# Redesigning a minibinder against an Actinomycetes helix-turn-helix protein

Our target was a helix-turn-helix protein from Actinomycetes, possibly a single domain of it.

Target sequence: MKLTDLKTSDQIVAERRRKDPEFREAWDRLAIAREIAVQVVRYRTDNDLSQRDLAERVGLKQPAVARLENAEIQPTLDTLAKLTRATGLAFAIGVAGGAVHLLPSHVADAA

Starting binder: SIIYYLSLYKKLKKEIEEAAKTGNEEGLVEIYKKLQEVFEELEKKGLEVFIIYALFYELFELVETKYREIEKQ

Modelled complex:
């Protein structure tokens, strides 16, 4: 069996977006917030930190970290700056065609 | 629980990286099938685990990337 015999990640998400309007709205509405949240959660789990530990490092209150990690809000530029300073994460943001998105990680790392 | 899924995420990420390092295509396919089972579980739990779902989506993409890299060798 080869990987190409199985559904891709894009196909699985597209199917769920089609079947589940609440999922579609959440997935699409906060795409950049979701991408940032995933990186923050990944950083925290890779370093065995609690949300409180991360909040103390970044200079945020724990509820703010929780909302960020749940992709409930788009972070401000100031919040992003604090994150990169405290964690070493890097974000590259593209703004074009009326949209805002994260650029690939290799672009952010080159900066 | 969320703790369970975060532990599973870390375990599978390490397994993906090891399979990729050793060129183990069959291992990557087995991990990918496991990820599909996790997705089905997370879908049943709804949006309360939305970020966990997004985190596991990243592992899907990682397997896809590593598999393509092996095939190009």
């Amino acid at each position: 069996m080869k990987l190409t015999d199985l559904k891709t990640s894009d196909q699985i998400v597209a199917e769920r977006r089609r079947k589940d309007p609440e999922f579609r709205e959440a997935w699409d509405r906060l795409a950049i917030a979701r991408e940032i949240a995933v990186q923050v959660v990944r950083y925290r789990t890779d370093n065995d930190l609690s949300q409180r530990d991360l909040a103390e490092r970044v200079g945020l209150k724990q509820p703010a970290v929780a909302r960020l990690e749940n992709a409930e809000i788009q972070p401000t530029l100031d919040t992003l700056a604090k994150l990169t300073r405290a964690t070493g994460l890097a974000f590259a943001i593209g703004v074009a065609g009326g949209a805002v998105h994260l650029l690939p990680s290799h672009v952010a790392d080159a900066a | 629980s969320i703790i369970y899924y975060l532990s599973l995420y870390k375990k599978l990420k390490k397994e993906i990286e090891e399979a990729a390092k050793t060129g183990n295509e069959e291992g990557l396919v087995e991990i990918y099938k496991k990820l599909q089972e996790v997705f089905e579980e997370l879908e049943k739990k709804g949006l309360e685990v939305f970020i966990i779902y997004a985190l596991f989506y990243e592992l899907f993409e990682l397997v896809e990337t590593k598999y393509r890299e092996i095939e190009k060798q």

All the structures and effects on binding here were computed, and none was measured.

## Tyr32→Asp + Glu43→Gln + Phe50→Asp

We began with Tyr32→Asp + Glu43→Gln + Phe50→Asp, and the prediction was reduced binding relative to the starting design, our first reference. Binder Tyr32 had rested on the target's Leu3 and Leu6, Glu43 on its Arg16, and Phe50 against its Phe23, Ala26, Trp27 and Arg34. The variant could not be placed reliably. Trading aromatic rings for small charged groups plausibly cost nonpolar packing, but we could not apportion the blame.

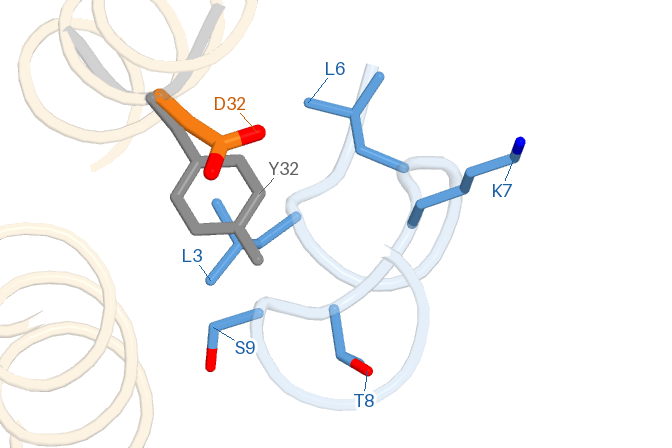
Tyr32→Asp is overlaid on the reference pose near target Leu3, Leu6 and Lys7, with the old side chain gray, the new one orange and target residues blue. Only one of the repeated predictions is pictured each time, with dashes for its possible hydrogen bonds; the text goes by what most predictions agree on, which may be fewer bonds.

## Leu28→Phe + Phe50→His + Leu55→Asn

The Leu28→Phe + Phe50→His + Leu55→Asn variant showed reduced predicted binding, again without a trustworthy pose. Binder Leu28 had made no lasting contact, and Leu55 had only grazed the target's Val38, Val41 and Arg42. Histidine kept a ring at position 50, but a more polar one, perhaps ill suited to the target's aromatic patch.

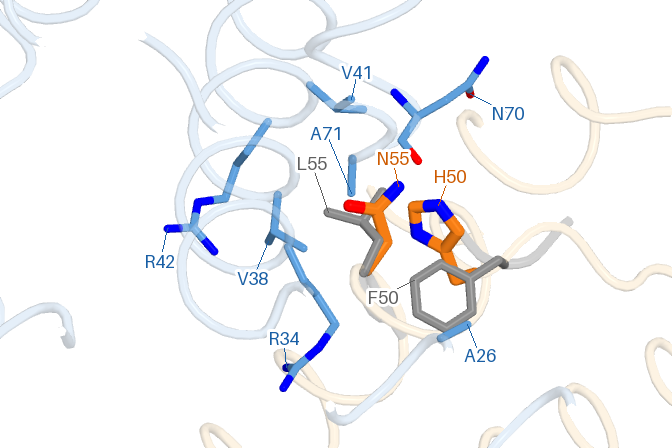
Phe50→His and Leu55→Asn are overlaid on the reference pose near target Ala26, Arg34, Val38 and Val41.

## Gly46→Trp + Phe50→Val + Tyr67→Gln

Gly46→Trp + Phe50→Val + Tyr67→Gln was expected to weaken binding. Binder Gly46 sat in a loop skimming the target's Arg16, while Tyr67, on the third helix, had packed against target Leu3 and hydrogen-bonded to its backbone. With no dependable pose, we could only suspect a crowded loop or the loss of the rings.

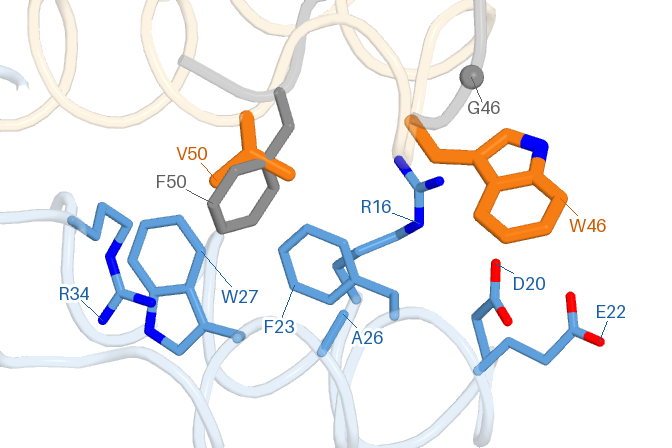
Phe50→Val and Gly46→Trp are shown with target Arg16, Phe23 and Trp27.

## Gly46→Tyr + Glu58→Ser

Gly46→Tyr + Glu58→Ser gave a worse binder in the prediction. Binder Glu58 had lain against the target's Val38 and formed a salt bridge with its Arg42. Serine cannot supply that charge, and tyrosine may have strained a turn built around glycine. The pose was again too uncertain to tell.

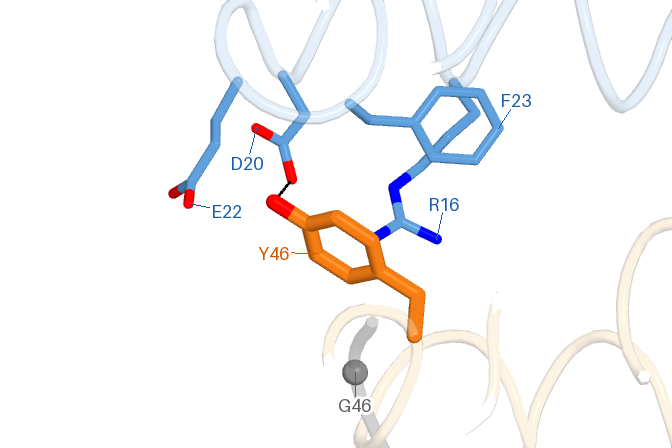
Gly46→Tyr is shown with target Arg16, Asp20, Glu22 and Phe23.

## Tyr57→Ile

The Tyr57→Ile variant's modelled grip was far tighter than before. On the binder's third helix, tyrosine had touched the target's Ser9, Val13 and Trp27 and hydrogen-bonded to its Asp10. Isoleucine kept only Val13, yet binder Phe50 now reached target Leu30, and binder Ile51 reached target Arg34 and Asn70. Although the first helix gave up some contacts, the smaller side chain apparently let the third seat better. This became the reference.

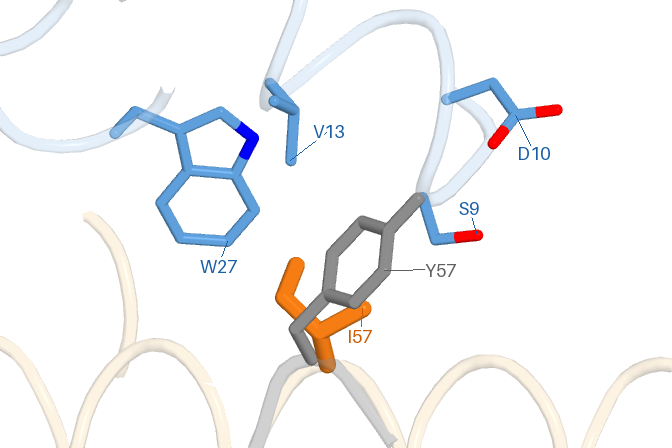
Tyr57→Ile is shown with target Ser9, Asp10, Val13 and Trp27.

## Lys13→Gln + Leu28→Ile

Next came Lys13→Gln + Leu28→Ile, predicted to reduce binding sharply. On the binder's first helix, glutamine gave up Lys13's salt bridge to target Asp46. On the second, Ile28 lost leucine's faint touch on target Leu3, and neighbouring Val29 came away from the target's Met1 and Leu3. Either replacement could have been responsible.

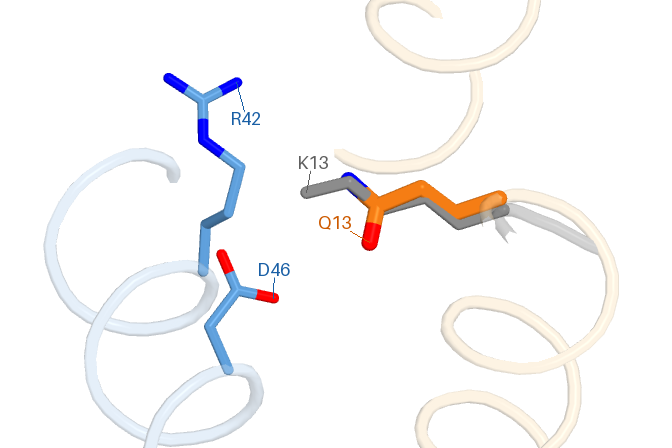
Lys13→Gln is shown with target Arg42 and Asp46.

## Leu6→Tyr

The Leu6→Tyr variant showed weaker computed binding. Binder Leu6 had brushed the target's Val41, Arg44 and Thr45, and tyrosine packed properly against Val41. However, binder Lys10 lost its salt bridge to target Asp48, and binder Tyr32 its hydrogen bond to the backbone of target Lys7. The larger ring may have bought local contact by shifting the binder.

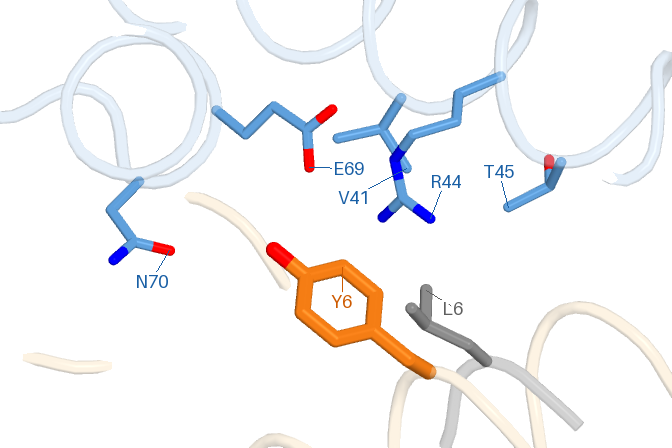
Leu6→Tyr is shown with target Val41, Arg44 and Thr45.

## Glu58→Met

Glu58→Met was expected to weaken binding greatly. Methionine lay against the target's Val38 and Arg42 but could not form glutamate's salt bridge with that arginine. Binder Lys13 also came close to the same positive charge. We inferred that packing was no substitute for an acid here.

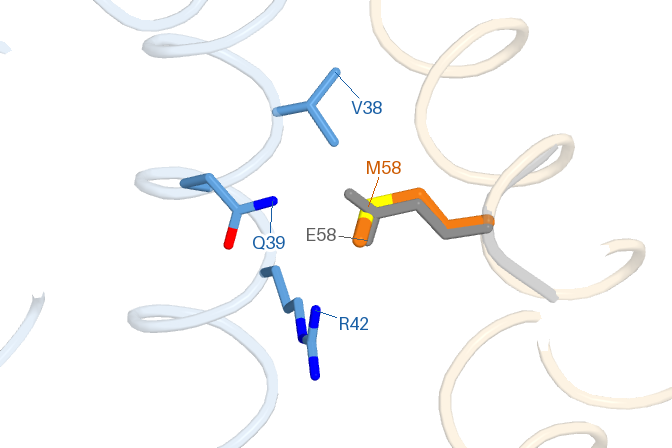
Glu58→Met is shown with target Val38, Gln39 and Arg42.

## Ile51→Pro

Ile51→Pro made a far worse binder, as modelled. Binder Ile51 had spanned the target's Arg34, Ala37, Val38, Asn70 and Ala71, and proline retained only Asn70 and Ala71. Nearby binder residues 50, 53 and 54 each lost some contact too. Proline lacks a backbone amide hydrogen, so it probably disturbed the third helix as well as shortening the side chain's reach.

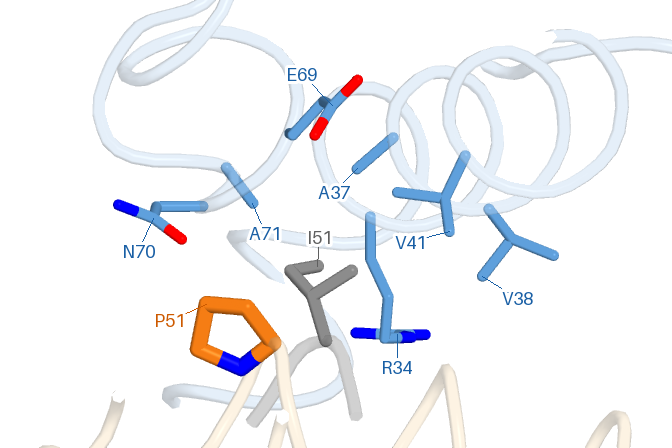
Ile51→Pro is shown with target Arg34, Ala37, Val38, Asn70 and Ala71.

## Lys13→Met + Tyr32→Lys + Ile57→Val

With Lys13→Met + Tyr32→Lys + Ile57→Val, the predicted grip was about as tight as before, and the reference stayed. Binder Lys32 preserved packing on the target's Leu3 and Leu6 and the hydrogen bond to its Lys7 backbone, while Val57 still met target Val13. Met13 lost the salt bridge to target Asp46, suggesting that this bridge was dispensable, at least in this combination.

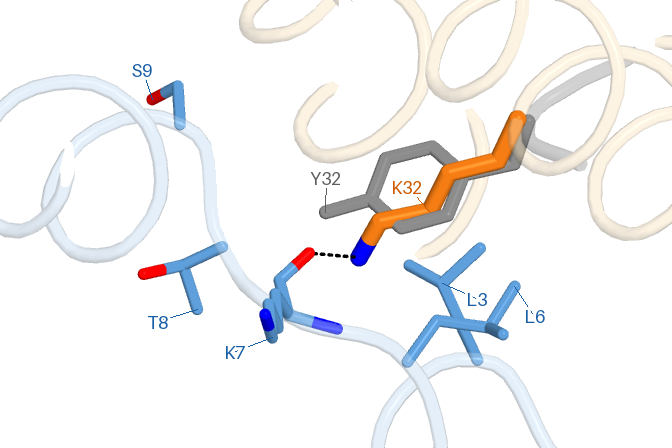
Tyr32→Lys is shown with target Leu3, Leu6 and Lys7.

## Tyr32→Phe

We then looked at Tyr32→Phe, and the prediction was reduced binding. The binder's ring still packed against the target's Leu3, Leu6 and Lys7, but without the hydroxyl, the hydrogen bond to the Lys7 backbone disappeared. Since lysine had kept that bond, a donor seemed to matter more here than a ring.

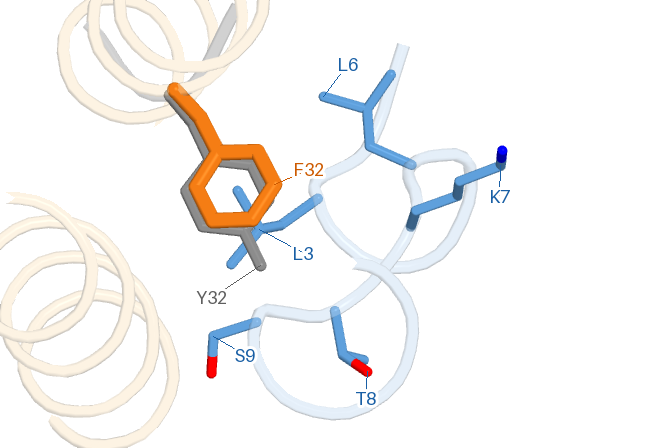
Tyr32→Phe is shown with target Leu3, Leu6 and Lys7.

## Leu28→Val + Glu43→Asp + Val63→Pro

The Leu28→Val + Glu43→Asp + Val63→Pro variant showed greatly reduced binding in the model. Binder Glu43 had packed on target Arg16 and paired with target Lys19; the shorter aspartate paired with Arg16 instead. Binder positions 28 and 63 had only skimmed target Leu3, but Tyr32 and Gln36 both lost their bonds to the target's Lys7 backbone. Proline within the third helix was a likely culprit, though it was not tested alone.

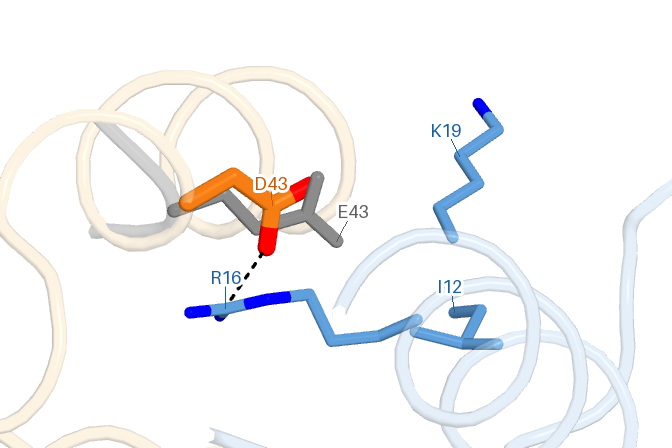
Glu43→Asp is shown with target Ile12, Arg16 and Lys19.

## Ile51→Leu

Ile51→Leu was expected to weaken binding. Leucine kept the target's Ala37, Val38 and Asn70, but exchanged its Arg34 and Ala71 for Val41 and Glu69. Meanwhile, binder Lys10 and Lys13 lost their salt bridges to target Asp48 and Asp46. Moving a branch point was apparently enough to alter how the binder sat.

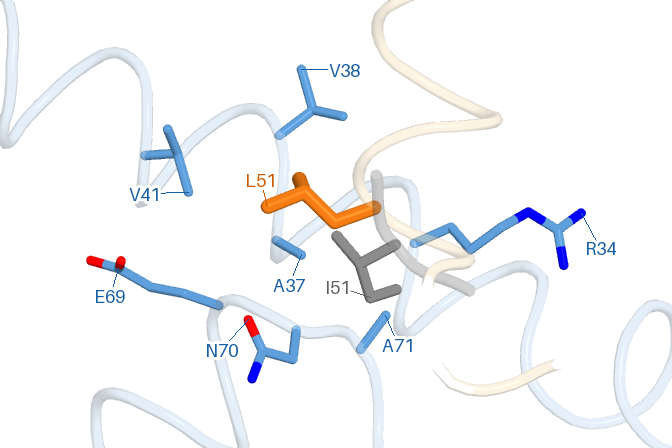
Ile51→Leu is shown with target Arg34, Ala37, Val38, Val41 and Asn70.

## Lys13→Arg + Ile51→Met + Glu58→Asp

Lys13→Arg + Ile51→Met + Glu58→Asp yielded a better predicted binder. Binder Arg13 kept the salt bridge to target Asp46 and added packing there and on Arg42, despite the latter's like charge. Met51 held the target's Arg34, Ala37, Asn70 and Ala71, while binder Leu55 settled onto its Val38 and Val41. Asp58 preserved the bridge to target Arg42. No single replacement could claim the gain, and all three entered the reference.

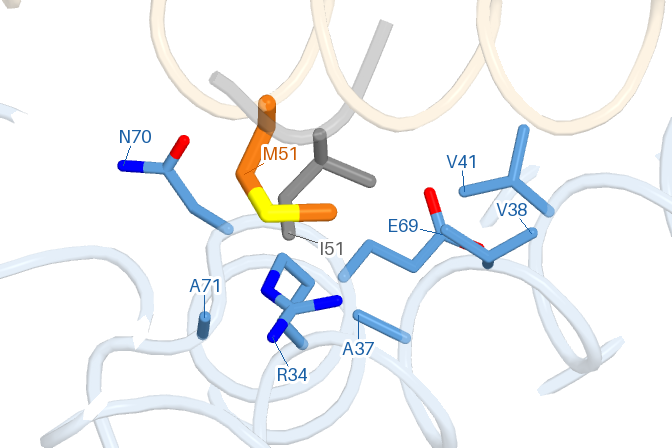
Ile51→Met is shown with target Arg34, Ala37, Asn70 and Ala71.

## Leu28→Asn + Leu47→Ile + Met51→Glu

The modelled grip of Leu28→Asn + Leu47→Ile + Met51→Glu was far looser than before. Binder residue 47 left the target's Glu22 and Phe23 for Ala26, Glu51 retained only target Asn70, and Asn28 made no steady contact. A charge at position 51 probably suited the nonpolar surface around target Ala37 poorly, though the other replacements may have contributed.

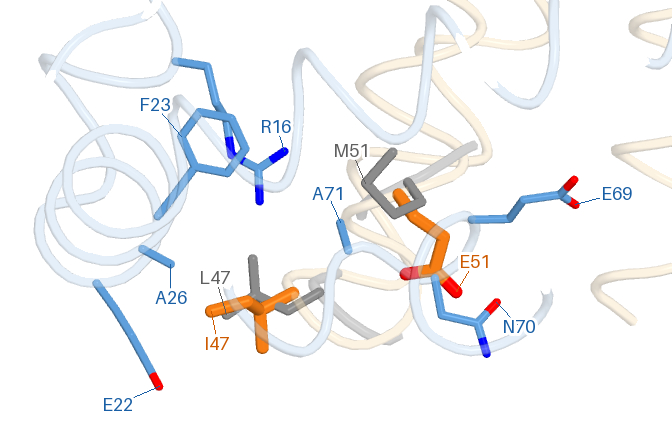
Met51→Glu and Leu47→Ile are shown with target Glu22, Phe23, Ala26 and Asn70.

## Leu47→Tyr + Phe50→Tyr + Met51→Pro

For Leu47→Tyr + Phe50→Tyr + Met51→Pro, the prediction was much weaker binding. Neither new tyrosine engaged the target steadily, so the binder lost the packing of Leu47 and Phe50 around target Phe23. Pro51 touched only the target's Glu69, Asn70 and Ala71. Because proline there had already been costly alone, we could not judge the tyrosines separately.

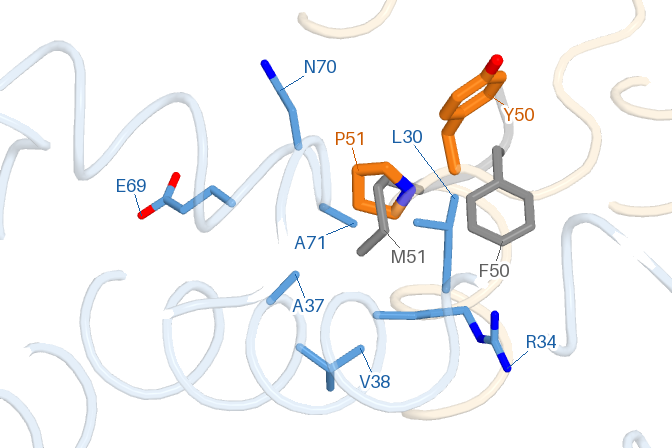
Met51→Pro and Phe50→Tyr are shown with target Leu30, Arg34, Ala37 and Asn70.

## Tyr53→Phe + Phe60→Met

The Tyr53→Phe + Phe60→Met variant showed improved computed binding. Binder Phe53 kept the target's Phe23 and Trp27 and added its Ile12 and Arg16. Met60 kept target Ser9 and Ile12 and added Thr8, while binder Ile57, between them, also gained Ser9 and Ile12. Shedding a hydroxyl and adopting a flexible chain may together have let this helix face fit more closely. Both replacements joined the reference.

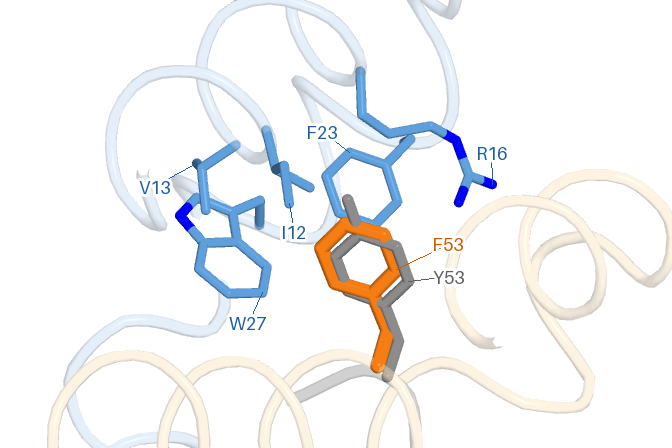
Tyr53→Phe is shown with target Ile12, Arg16, Phe23 and Trp27.

## Tyr9→Phe

Tyr9→Phe was expected to leave binding about as it was. On the binder's first helix, packing against target Thr45 faded to a light touch. Farther away, binder Glu43 lost target Arg16 and Lys19, while the backbones of binder Leu42 and Lys45 hydrogen-bonded to Arg16. These changes may have balanced out, and we kept the reference.

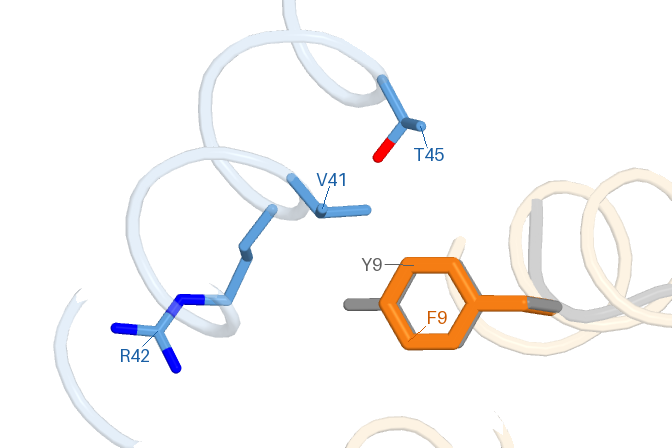
Tyr9→Phe is shown with target Val41, Arg42 and Thr45.

## Gln36→Lys + Ile57→Tyr

Gln36→Lys + Ile57→Tyr came out as a worse binder in the prediction. Binder Gln36 had packed on target Leu6 and bonded to the Lys7 backbone, whereas lysine merely grazed target Ile12. Tyr57 regained the target's Asp10 and Trp27, but binder residues 53, 54 and 60 each lost a contact. This fitted the earlier preference for a smaller residue at 57, although Lys36 could have shared the cost.

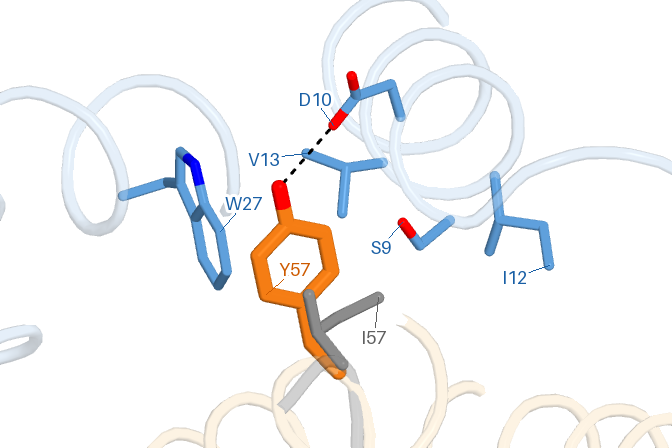
Ile57→Tyr is shown with target Ser9, Asp10, Val13 and Trp27.

## What this target wanted from a binder

The best design carried Lys13→Arg + Ile51→Met + Tyr53→Phe + Tyr57→Ile + Glu58→Asp + Phe60→Met. It had a confidently modelled interface and was predicted to bind far better than the starting design.

Final binder: SIIYYLSLYKKLRKEIEEAAKTGNEEGLVEIYKKLQEVFEELEKKGLEVFMIFALFIDLMELVETKYREIEKQ

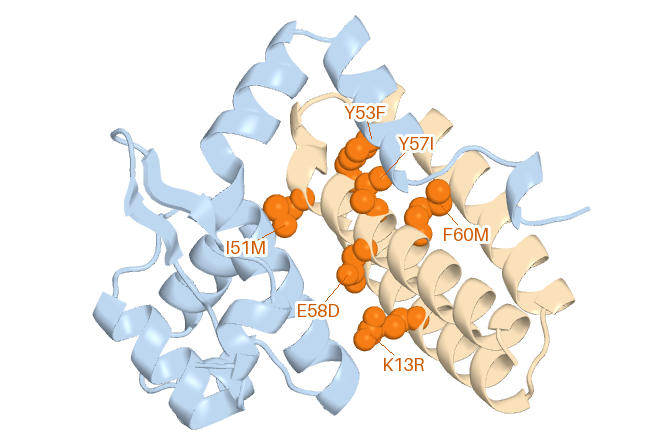
The final complex is shown with the target pale blue, the binder pale orange and the side chains that differ from the start as orange spheres.

The predictions favored a largely nonpolar face on the binder's third helix. Leu47, Phe50 and Phe53 gathered around the target's Phe23, with both rings also on its Trp27, while Ile57 and Met60 covered its Ser9 and Ile12. Position 57 did better with a compact aliphatic residue than with tyrosine. Position 51 suited isoleucine or, in combination, methionine, reaching from target Arg34 to Ala71. Every design that replaced Phe50 fared worse, though each carried other changes.

Around that face, the predictions favored an acid at binder position 58 for target Arg42, and a hydrogen-bond donor at 32 for the target's Lys7 backbone, which binder Gln36 also engaged. Binder Arg13 paired with target Asp46 in the best design, but the case for needing that charge was mixed.

They argued against proline in the third helix, leucine at 51, tyrosine at 6 and loss of the charge at 58, and, less certainly, against bulky rings at loop position 46. Above all, they favored side chains that let their neighbours pack, even when those side chains touched less of the target themselves.